The starting design is a 94-residue minibinder directed at N-(5'-phosphoribosyl)anthranilate isomerase from Chloroflexota.

Target sequence: MKIKICGITNIEDAQLAVALGATHIGLNFYPKSPRYITKQKALDITGSIRQLATPPIIVGIFVNKSEKSIRTTIKDIGLDLAQLHGDEPHTLIKNLGKLAYKAYRLGKDNIPSPIPKLCLVDAYVKGKYGGGGTTTDWEKAALIAKKTHVFLAGGLTPENISEAIKHVQPWGVDVASGVESEPGIKDPNKIQRFVENTINSIQHYTVNDNV

Starting design: MKKKKRRKRVRLTNLETGEESVFESTSGKYYFNGKEVSPEEFKELVKKAAKKAGVTDVFVALYSKGDVSVFGLRYFNVEPFPKKYRIKTEISEV

This is the structural model for those sequences.
């Protein structure tokens, strides 16, 4: 299971997310986001974790940026992937190829045909009343997850992640605000619970017989 | 009311000798084999125990604020873990 902790804004949160078992971290380059960081801050964060033998996949979050701007930022920071979270035209997504994937908002965006090999699906909860993601949106996300690699996103929390995984069976999970104490600042207990609940929701045989 | 305390415990056992290294965080503090240690000492003890087990690529991150303490361990290039050792992670409320 891929585990993406998005909206990392500081070294301490990056280091803890990775050490707790995050496979991907998200760095947000959209200035209107409360999770926005500068290129210099992103270099500080990546420098703190890049030395690992198996570093996390570092994903940059972009909203309606030009191909040139995205490619320059990837190169300057050493990003592995770009997540396109705006209204980006198909030609931009095609030109970036394996460097990028698109986020699709269920109920607003149409997922193209042929289906992309990797995408993020934002299963937004209509209204905040009732305490989490809706099973209707997760059922739609599940249909997509059967066809391709999906990051399930939208309202995920330590409390709902087990049920979300059960319904959707995604390739990966994405969380930002659900593991925060305030916008852009992660809560270490929430990250720990989120990652552990994600791992525990995956039934595994231990392949290590020296138990 | 808000006095739930999370305890994380990582137990590393040498299956040939029975030797245990127990790393724990709770109530804003860190413990090695039941003895409170500083955050800096905790990191070094984890790295030393991992090296003794033949794991050289270990990453340790710690967080403490108030009565909250959390640590993360990442073992690279060692899945599955060395056969003569067992590692168990336990999270509980106390």

The structures described here are computed, and every effect on binding is a prediction drawn from them rather than a measurement.

The binder lays its β-strands across helices and loops of the target. On strand 4, Phe59 rests against target Gln15, Val18, Ala19 and Leu52, Ala61 against Gln15 and Leu16, and Tyr63 against Pro188. Strand 5 adds Val70, Leu73, Arg74 and Phe76, while binder Arg6, Asp57 and Ile91 meet target Arg193, Ala53 and Glu196, respectively. Each variant is made from, and compared with, the best design so far, called the reference.

## Arg6Gln

At first look, Arg6Gln is predicted to help binding. The original arginine, on binder strand 1, lies against target Arg193, pairing two positive charges. Glutamine keeps that contact, adds one with Asn189 and hydrogen-bonds to Gln192, which binder Lys8 and Ile91 now also touch. The new bond and relief of charge repulsion probably both contribute. This variant becomes the reference.

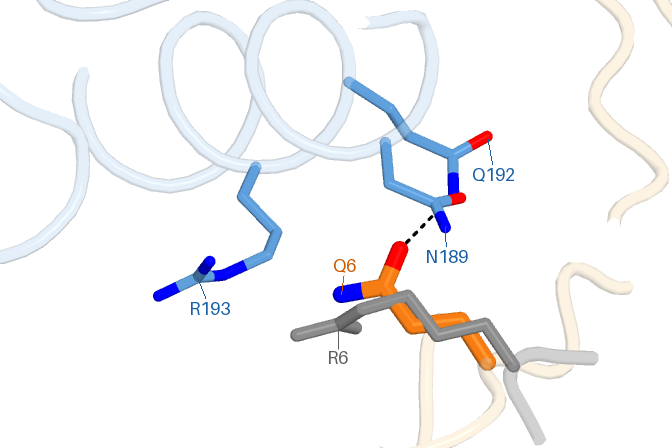
Arg6Gln, with the old side chain in gray, the new one in orange, and target Asn189, Gln192 and Arg193 in blue. Only one of the repeated predictions is pictured each time, with dashes for its possible hydrogen bonds; the discussion ignores those that don't recur across predictions.

## Gln6Tyr

One would expect the Gln6Tyr variant to bind more tightly than the reference. Tyrosine still lies against target Asn189 and Arg193, but the hydrogen bond moves from Gln192 to Arg193. Its ring may offer a broader packing surface while remaining uncharged. Tyr6 is carried forward.

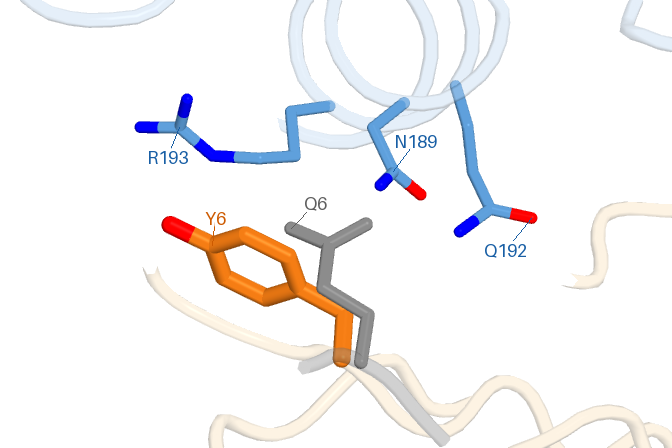
Gln6Tyr beside target Asn189, Gln192 and Arg193.

## Phe59Ile

Within binder strand 4, Phe59Ile decreases the predicted affinity. Phenylalanine spans target Gln15, Val18, Ala19 and Leu52, whereas the shorter, branched isoleucine reaches only Leu52. The binder shifts, and its Ala61, Arg74 and Phe76 lose packing, which a hydrogen bond from Arg74 to the target Thr54 backbone apparently cannot offset. Phe59 stays.

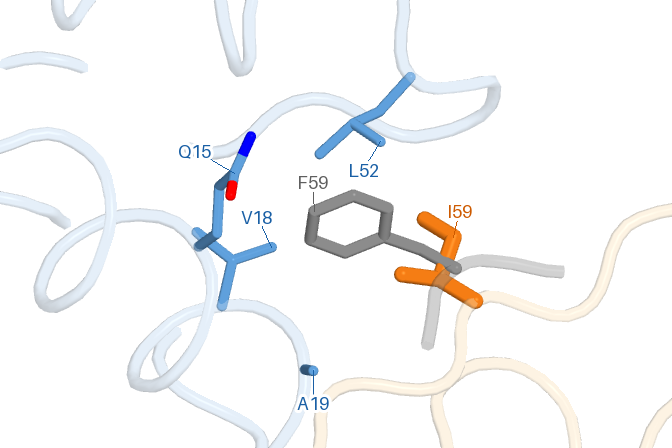
Phe59Ile with target Gln15, Val18, Ala19 and Leu52.

## Phe71Ile

In the models, Phe71Ile seems to hurt binding severely. This strand 5 phenylalanine only grazes target Leu20 and Gln192, yet with isoleucine the binder cannot be placed reliably. Such slight contacts do not explain the loss, although the ring may support the binder's own fold. The reference stands.

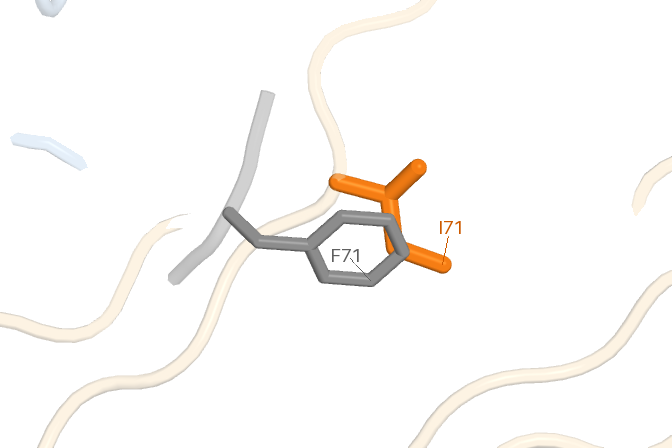
Phe71Ile, with no target residue near enough to draw.

## Leu73Ile

The Leu73Ile variant is expected to bind far more tightly than the reference. Both residues form the same main-chain hydrogen bond from strand 5 to the backbone of target Ala19, and the only added contact is between binder Phe76 and target Ala53. That hardly accounts for so large a gain. Possibly the β-branched isoleucine, well suited to strands, steadies this segment. The variant becomes the reference.

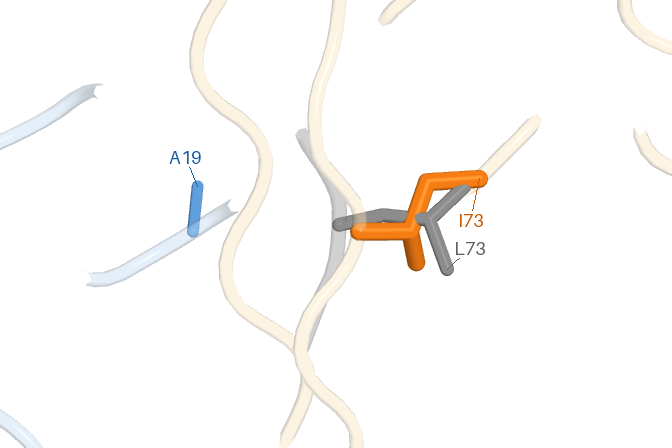
Leu73Ile next to target Ala19.

## Lys48Glu

In binder helix 1, Lys48Glu leaves the predicted affinity essentially unaltered. Neither residue makes lasting contact with the target, which probably explains why reversing the charge matters so little. Lys48 is retained.

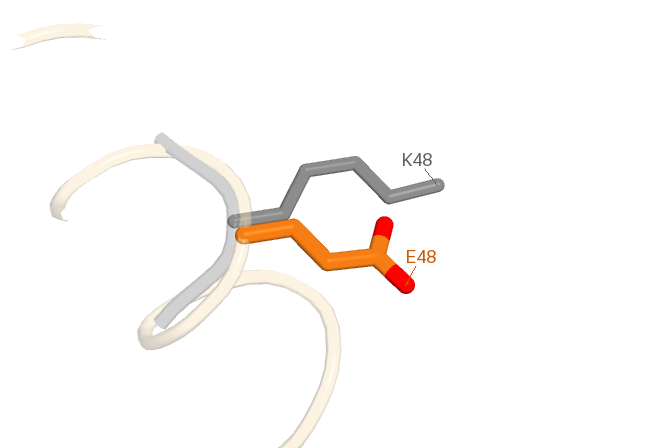
Lys48Glu, with no target residue within drawing range.

## Phe59Ile alongside Ile73

Applied to the reference that now carries Ile73, Phe59Ile is predicted to hurt binding greatly. Isoleucine gives up the ring's contacts with target Gln15, Val18, Ala19 and Leu52, and merely brushes Ala53 and Thr54. Binder Val70 and Phe76 also lose packing. New contacts, including a salt bridge from binder Lys8 to target Glu196, appear unable to replace the aromatic anchor. The mutation is dropped.

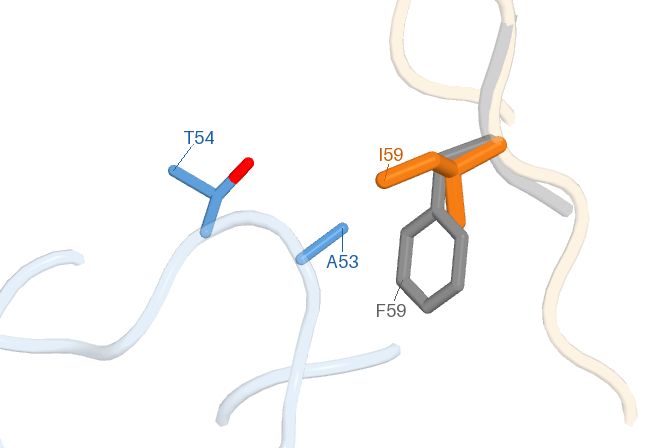
Phe59Ile near target Ala53 and Thr54, with the old binder laid onto the new pose.

## Gly72Phe

One would expect Gly72Phe to make binding much weaker. The strand 5 glycine sits lightly against target Leu16, Ala19 and Leu20. Phenylalanine gains packing with Leu20, Gly21 and Ile199, but the binder moves and its Phe59 loses target Gln15, Val18 and Ala19. Despite new contacts for binder Lys8 and Ala61, the added bulk seems to lever the anchor off its helix. Gly72 stays.

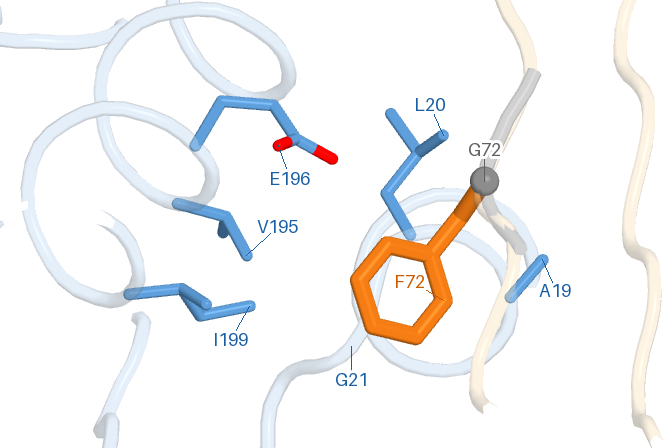
Gly72Phe among target Ala19, Leu20, Gly21, Val195, Glu196 and Ile199, with the old binder laid onto the new pose.

## Ile87Val

Within binder strand 6, Ile87Val does not appreciably change the computed affinity. Isoleucine has no persistent target contact, and valine only skims the target's terminal Asp209, Asn210 and Val211, suggesting a peripheral position. The reference is unchanged.

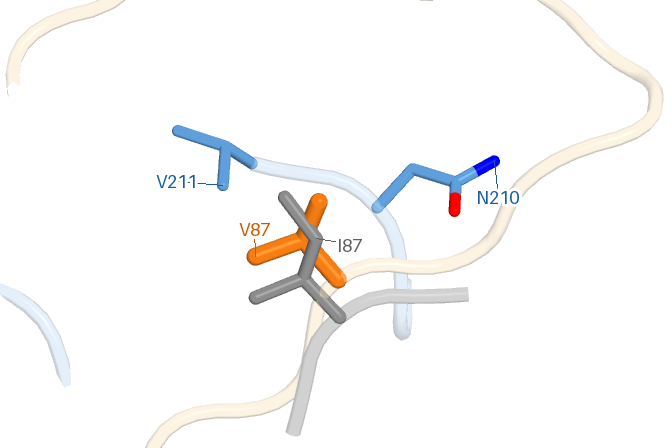
Ile87Val near target Asn210 and Val211.

## Tyr63Glu

As modeled, Tyr63Glu seems to hurt binding badly. The strand 4 tyrosine rests on target Pro188, and with glutamate no dependable binding arrangement emerges. Aromatic rings pack well against proline, so a small, charged replacement plausibly removes an important support. Tyr63 is kept.

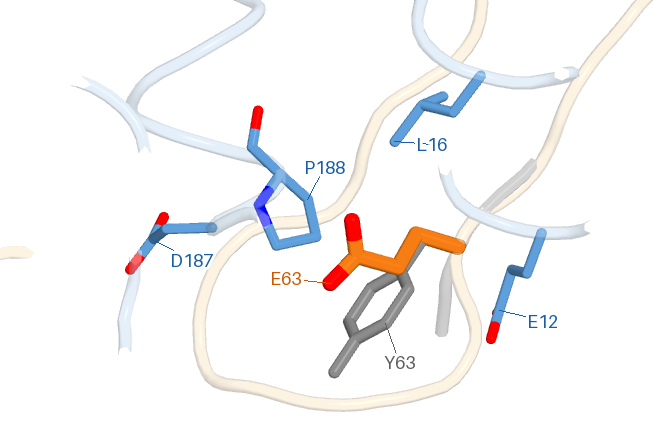
Tyr63Glu laid onto the earlier design's pose, with target Glu12, Leu16, Asp187 and Pro188.

## Phe81Met

The Phe81Met variant is expected to bind more weakly than the reference. Neither side chain at this binder loop position holds a steady contact with the target, and binder Arg74 even gains one with target Val18. The contacts leave the decline unexplained, and the variant is set aside.

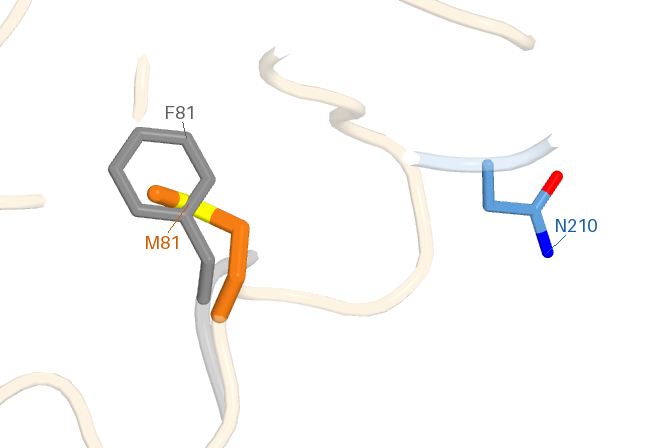
Phe81Met with target Asn210.

## Ile87Thr

On binder strand 6, Ile87Thr leaves the modeled affinity about the same. Neither residue engages the target consistently. Like valine, threonine preserves β-branching, so the position appears tolerant at least within this family of shapes. Ile87 remains.

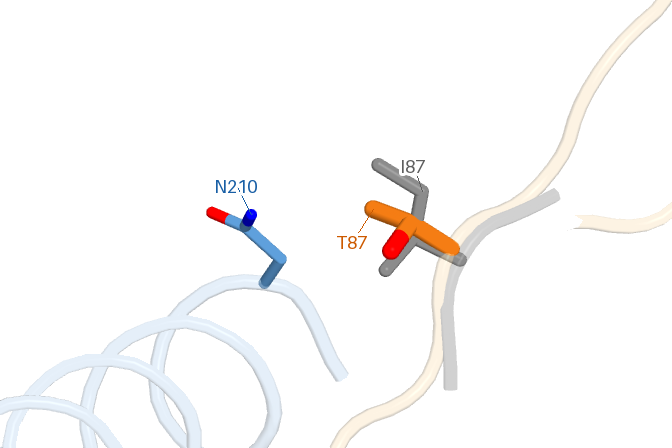
Ile87Thr with target Asn210.

## Phe76Met

At first look, Phe76Met is predicted to be neutral for binding. From strand 5, methionine covers target Leu52, Ala53 and Thr54 as phenylalanine does, and binder Arg74 adds contact with target Val18. This target loop seems content with a sizable nonpolar partner, aromatic or not. The reference keeps Phe76.

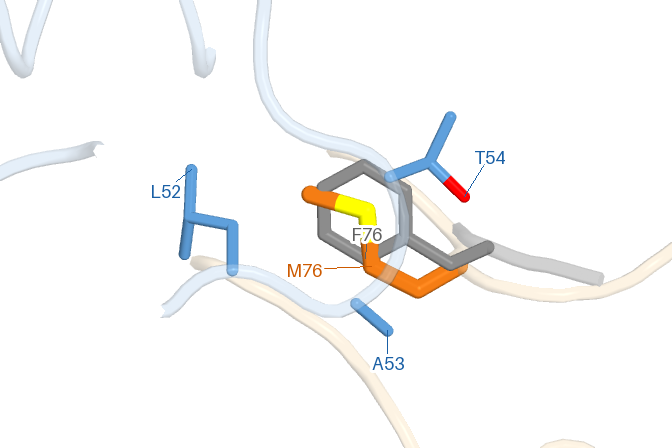
Phe76Met against target Leu52, Ala53 and Thr54.

## Val68Leu

One would expect the Val68Leu variant to bind less tightly. Both residues make only glancing contact with target Asn189, and binder Lys3 gains a salt bridge to target Asp187, so the interface offers no clear cause. Losing a β-branched residue may unsettle strand 5. Val68 stays.

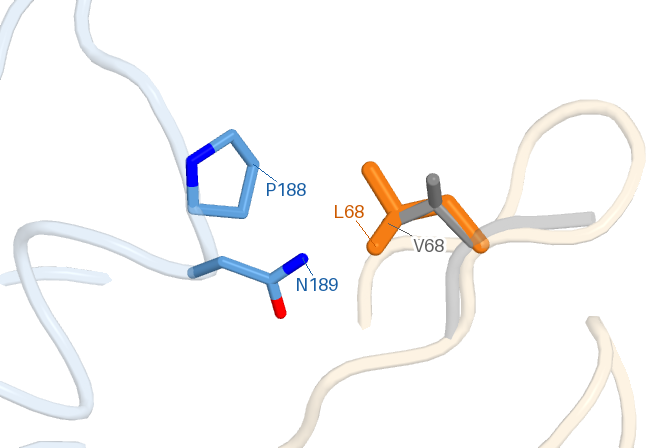
Val68Leu near target Pro188 and Asn189.

## Phe81Ile

Within the binder loop, Phe81Ile lowers the predicted affinity. As with methionine, position 81 has no lasting target contact before or after, and binder Arg74 gains contact with target Val18. Hydrophobicity alone appears insufficient here, and the mutation is not adopted.

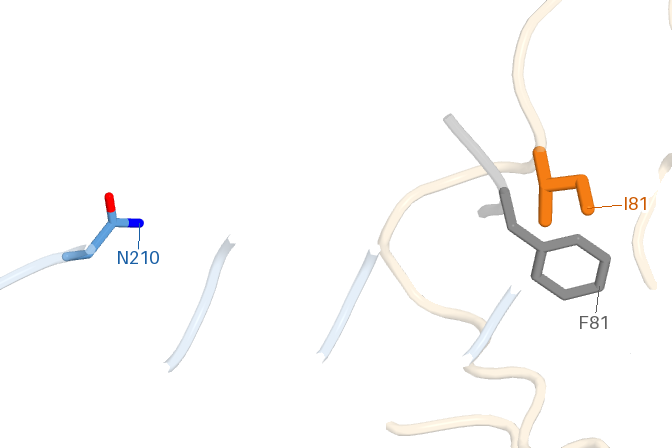
Phe81Ile with target Asn210.

## Phe76Lys

In the models, Phe76Lys seems to hurt binding sharply. The ring's packing across target Leu52, Ala53 and Thr54 dwindles to a faint touch on Thr54. Since flexible, nonpolar methionine is tolerated, the likely problem is lysine's charge facing a largely nonpolar patch. Phe76 is retained.

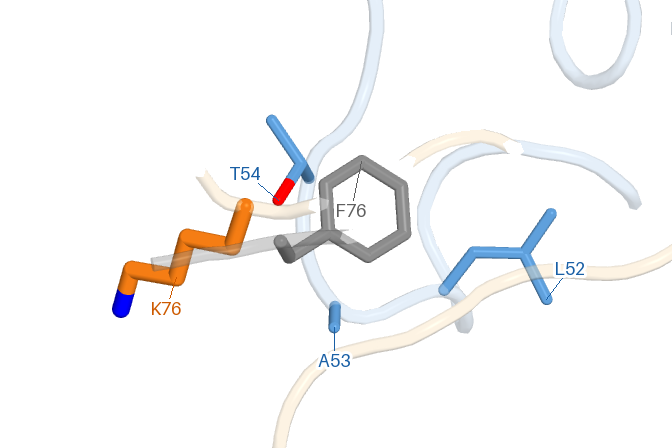
Phe76Lys beside target Leu52, Ala53 and Thr54.

## Ala61Gly

The Ala61Gly variant is expected to bind far more weakly than the reference. Alanine's methyl group fits against target Gln15 and Leu16, whereas glycine scarcely reaches Leu16 and Ala19. Although binder Phe71 gains a backbone hydrogen bond to target Gln192, removing the methyl probably leaves a gap and loosens strand 4. Ala61 stays.

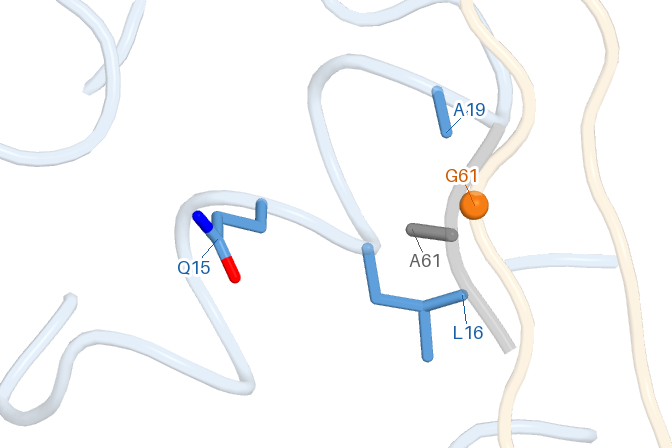
Ala61Gly with target Gln15, Leu16 and Ala19.

## Phe81Leu

In the binder loop, Phe81Leu decreases the computed affinity. Again, neither residue touches the target steadily. With methionine, isoleucine and leucine all falling short, the aromatic ring may serve the binder's internal packing, a role the interface contacts cannot confirm. The reference stands.

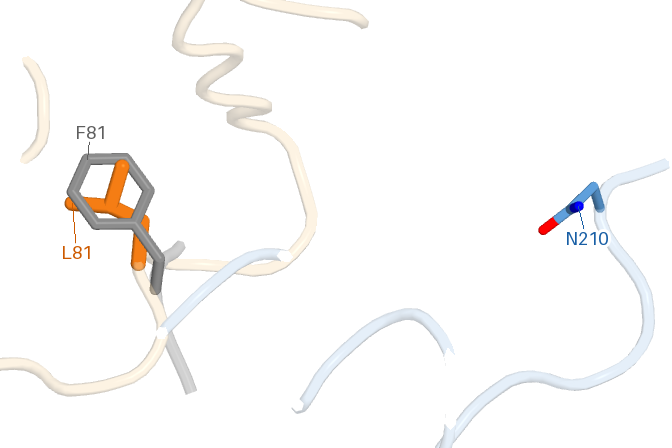
Phe81Leu with target Asn210.

## The final design and the target's preferences

The best design carries Arg6Tyr, reached by way of glutamine, and Leu73Ile. It is predicted to bind far better than the starting design, and its interface is modeled with confidence.

Final design: MKKKKYRKRVRLTNLETGEESVFESTSGKYYFNGKEVSPEEFKELVKKAAKKAGVTDVFVALYSKGDVSVFGIRYFNVEPFPKKYRIKTEISEV

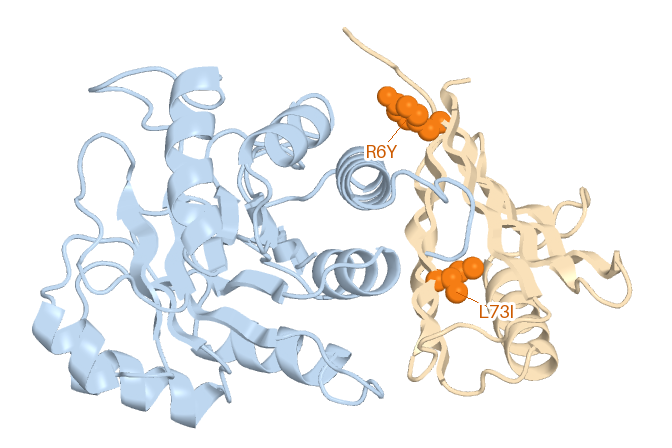
The whole final complex, with the target in pale blue, the binder in pale orange, and the changed side chains, Tyr6 and Ile73, as orange spheres.

The predictions favor a sheet that fits closely over the target helix running through Gln15 to Leu20. On the binder, this means an aromatic Phe59 bridging that helix and target Leu52, a methyl group at position 61, and Tyr63 against target Pro188. Position 76 needs a sizable nonpolar side chain, phenylalanine or methionine, for the target loop from Leu52 to Thr54. Opposite target Arg193, position 6 does best with an uncharged hydrogen-bonding residue, tyrosine ahead of glutamine. Isoleucine is preferred to leucine at position 73, whose backbone bonds to target Ala19, with binder Val70 and Arg74 supplying further contacts along the same strand.

The predictions disfavor bulk at binder position 72, glycine at 61, isoleucine at 59, and the charged replacements tried at 63 and 76. They also favor leaving Val68, Phe71 and Phe81 in place, even though these residues make little or no contact with the target.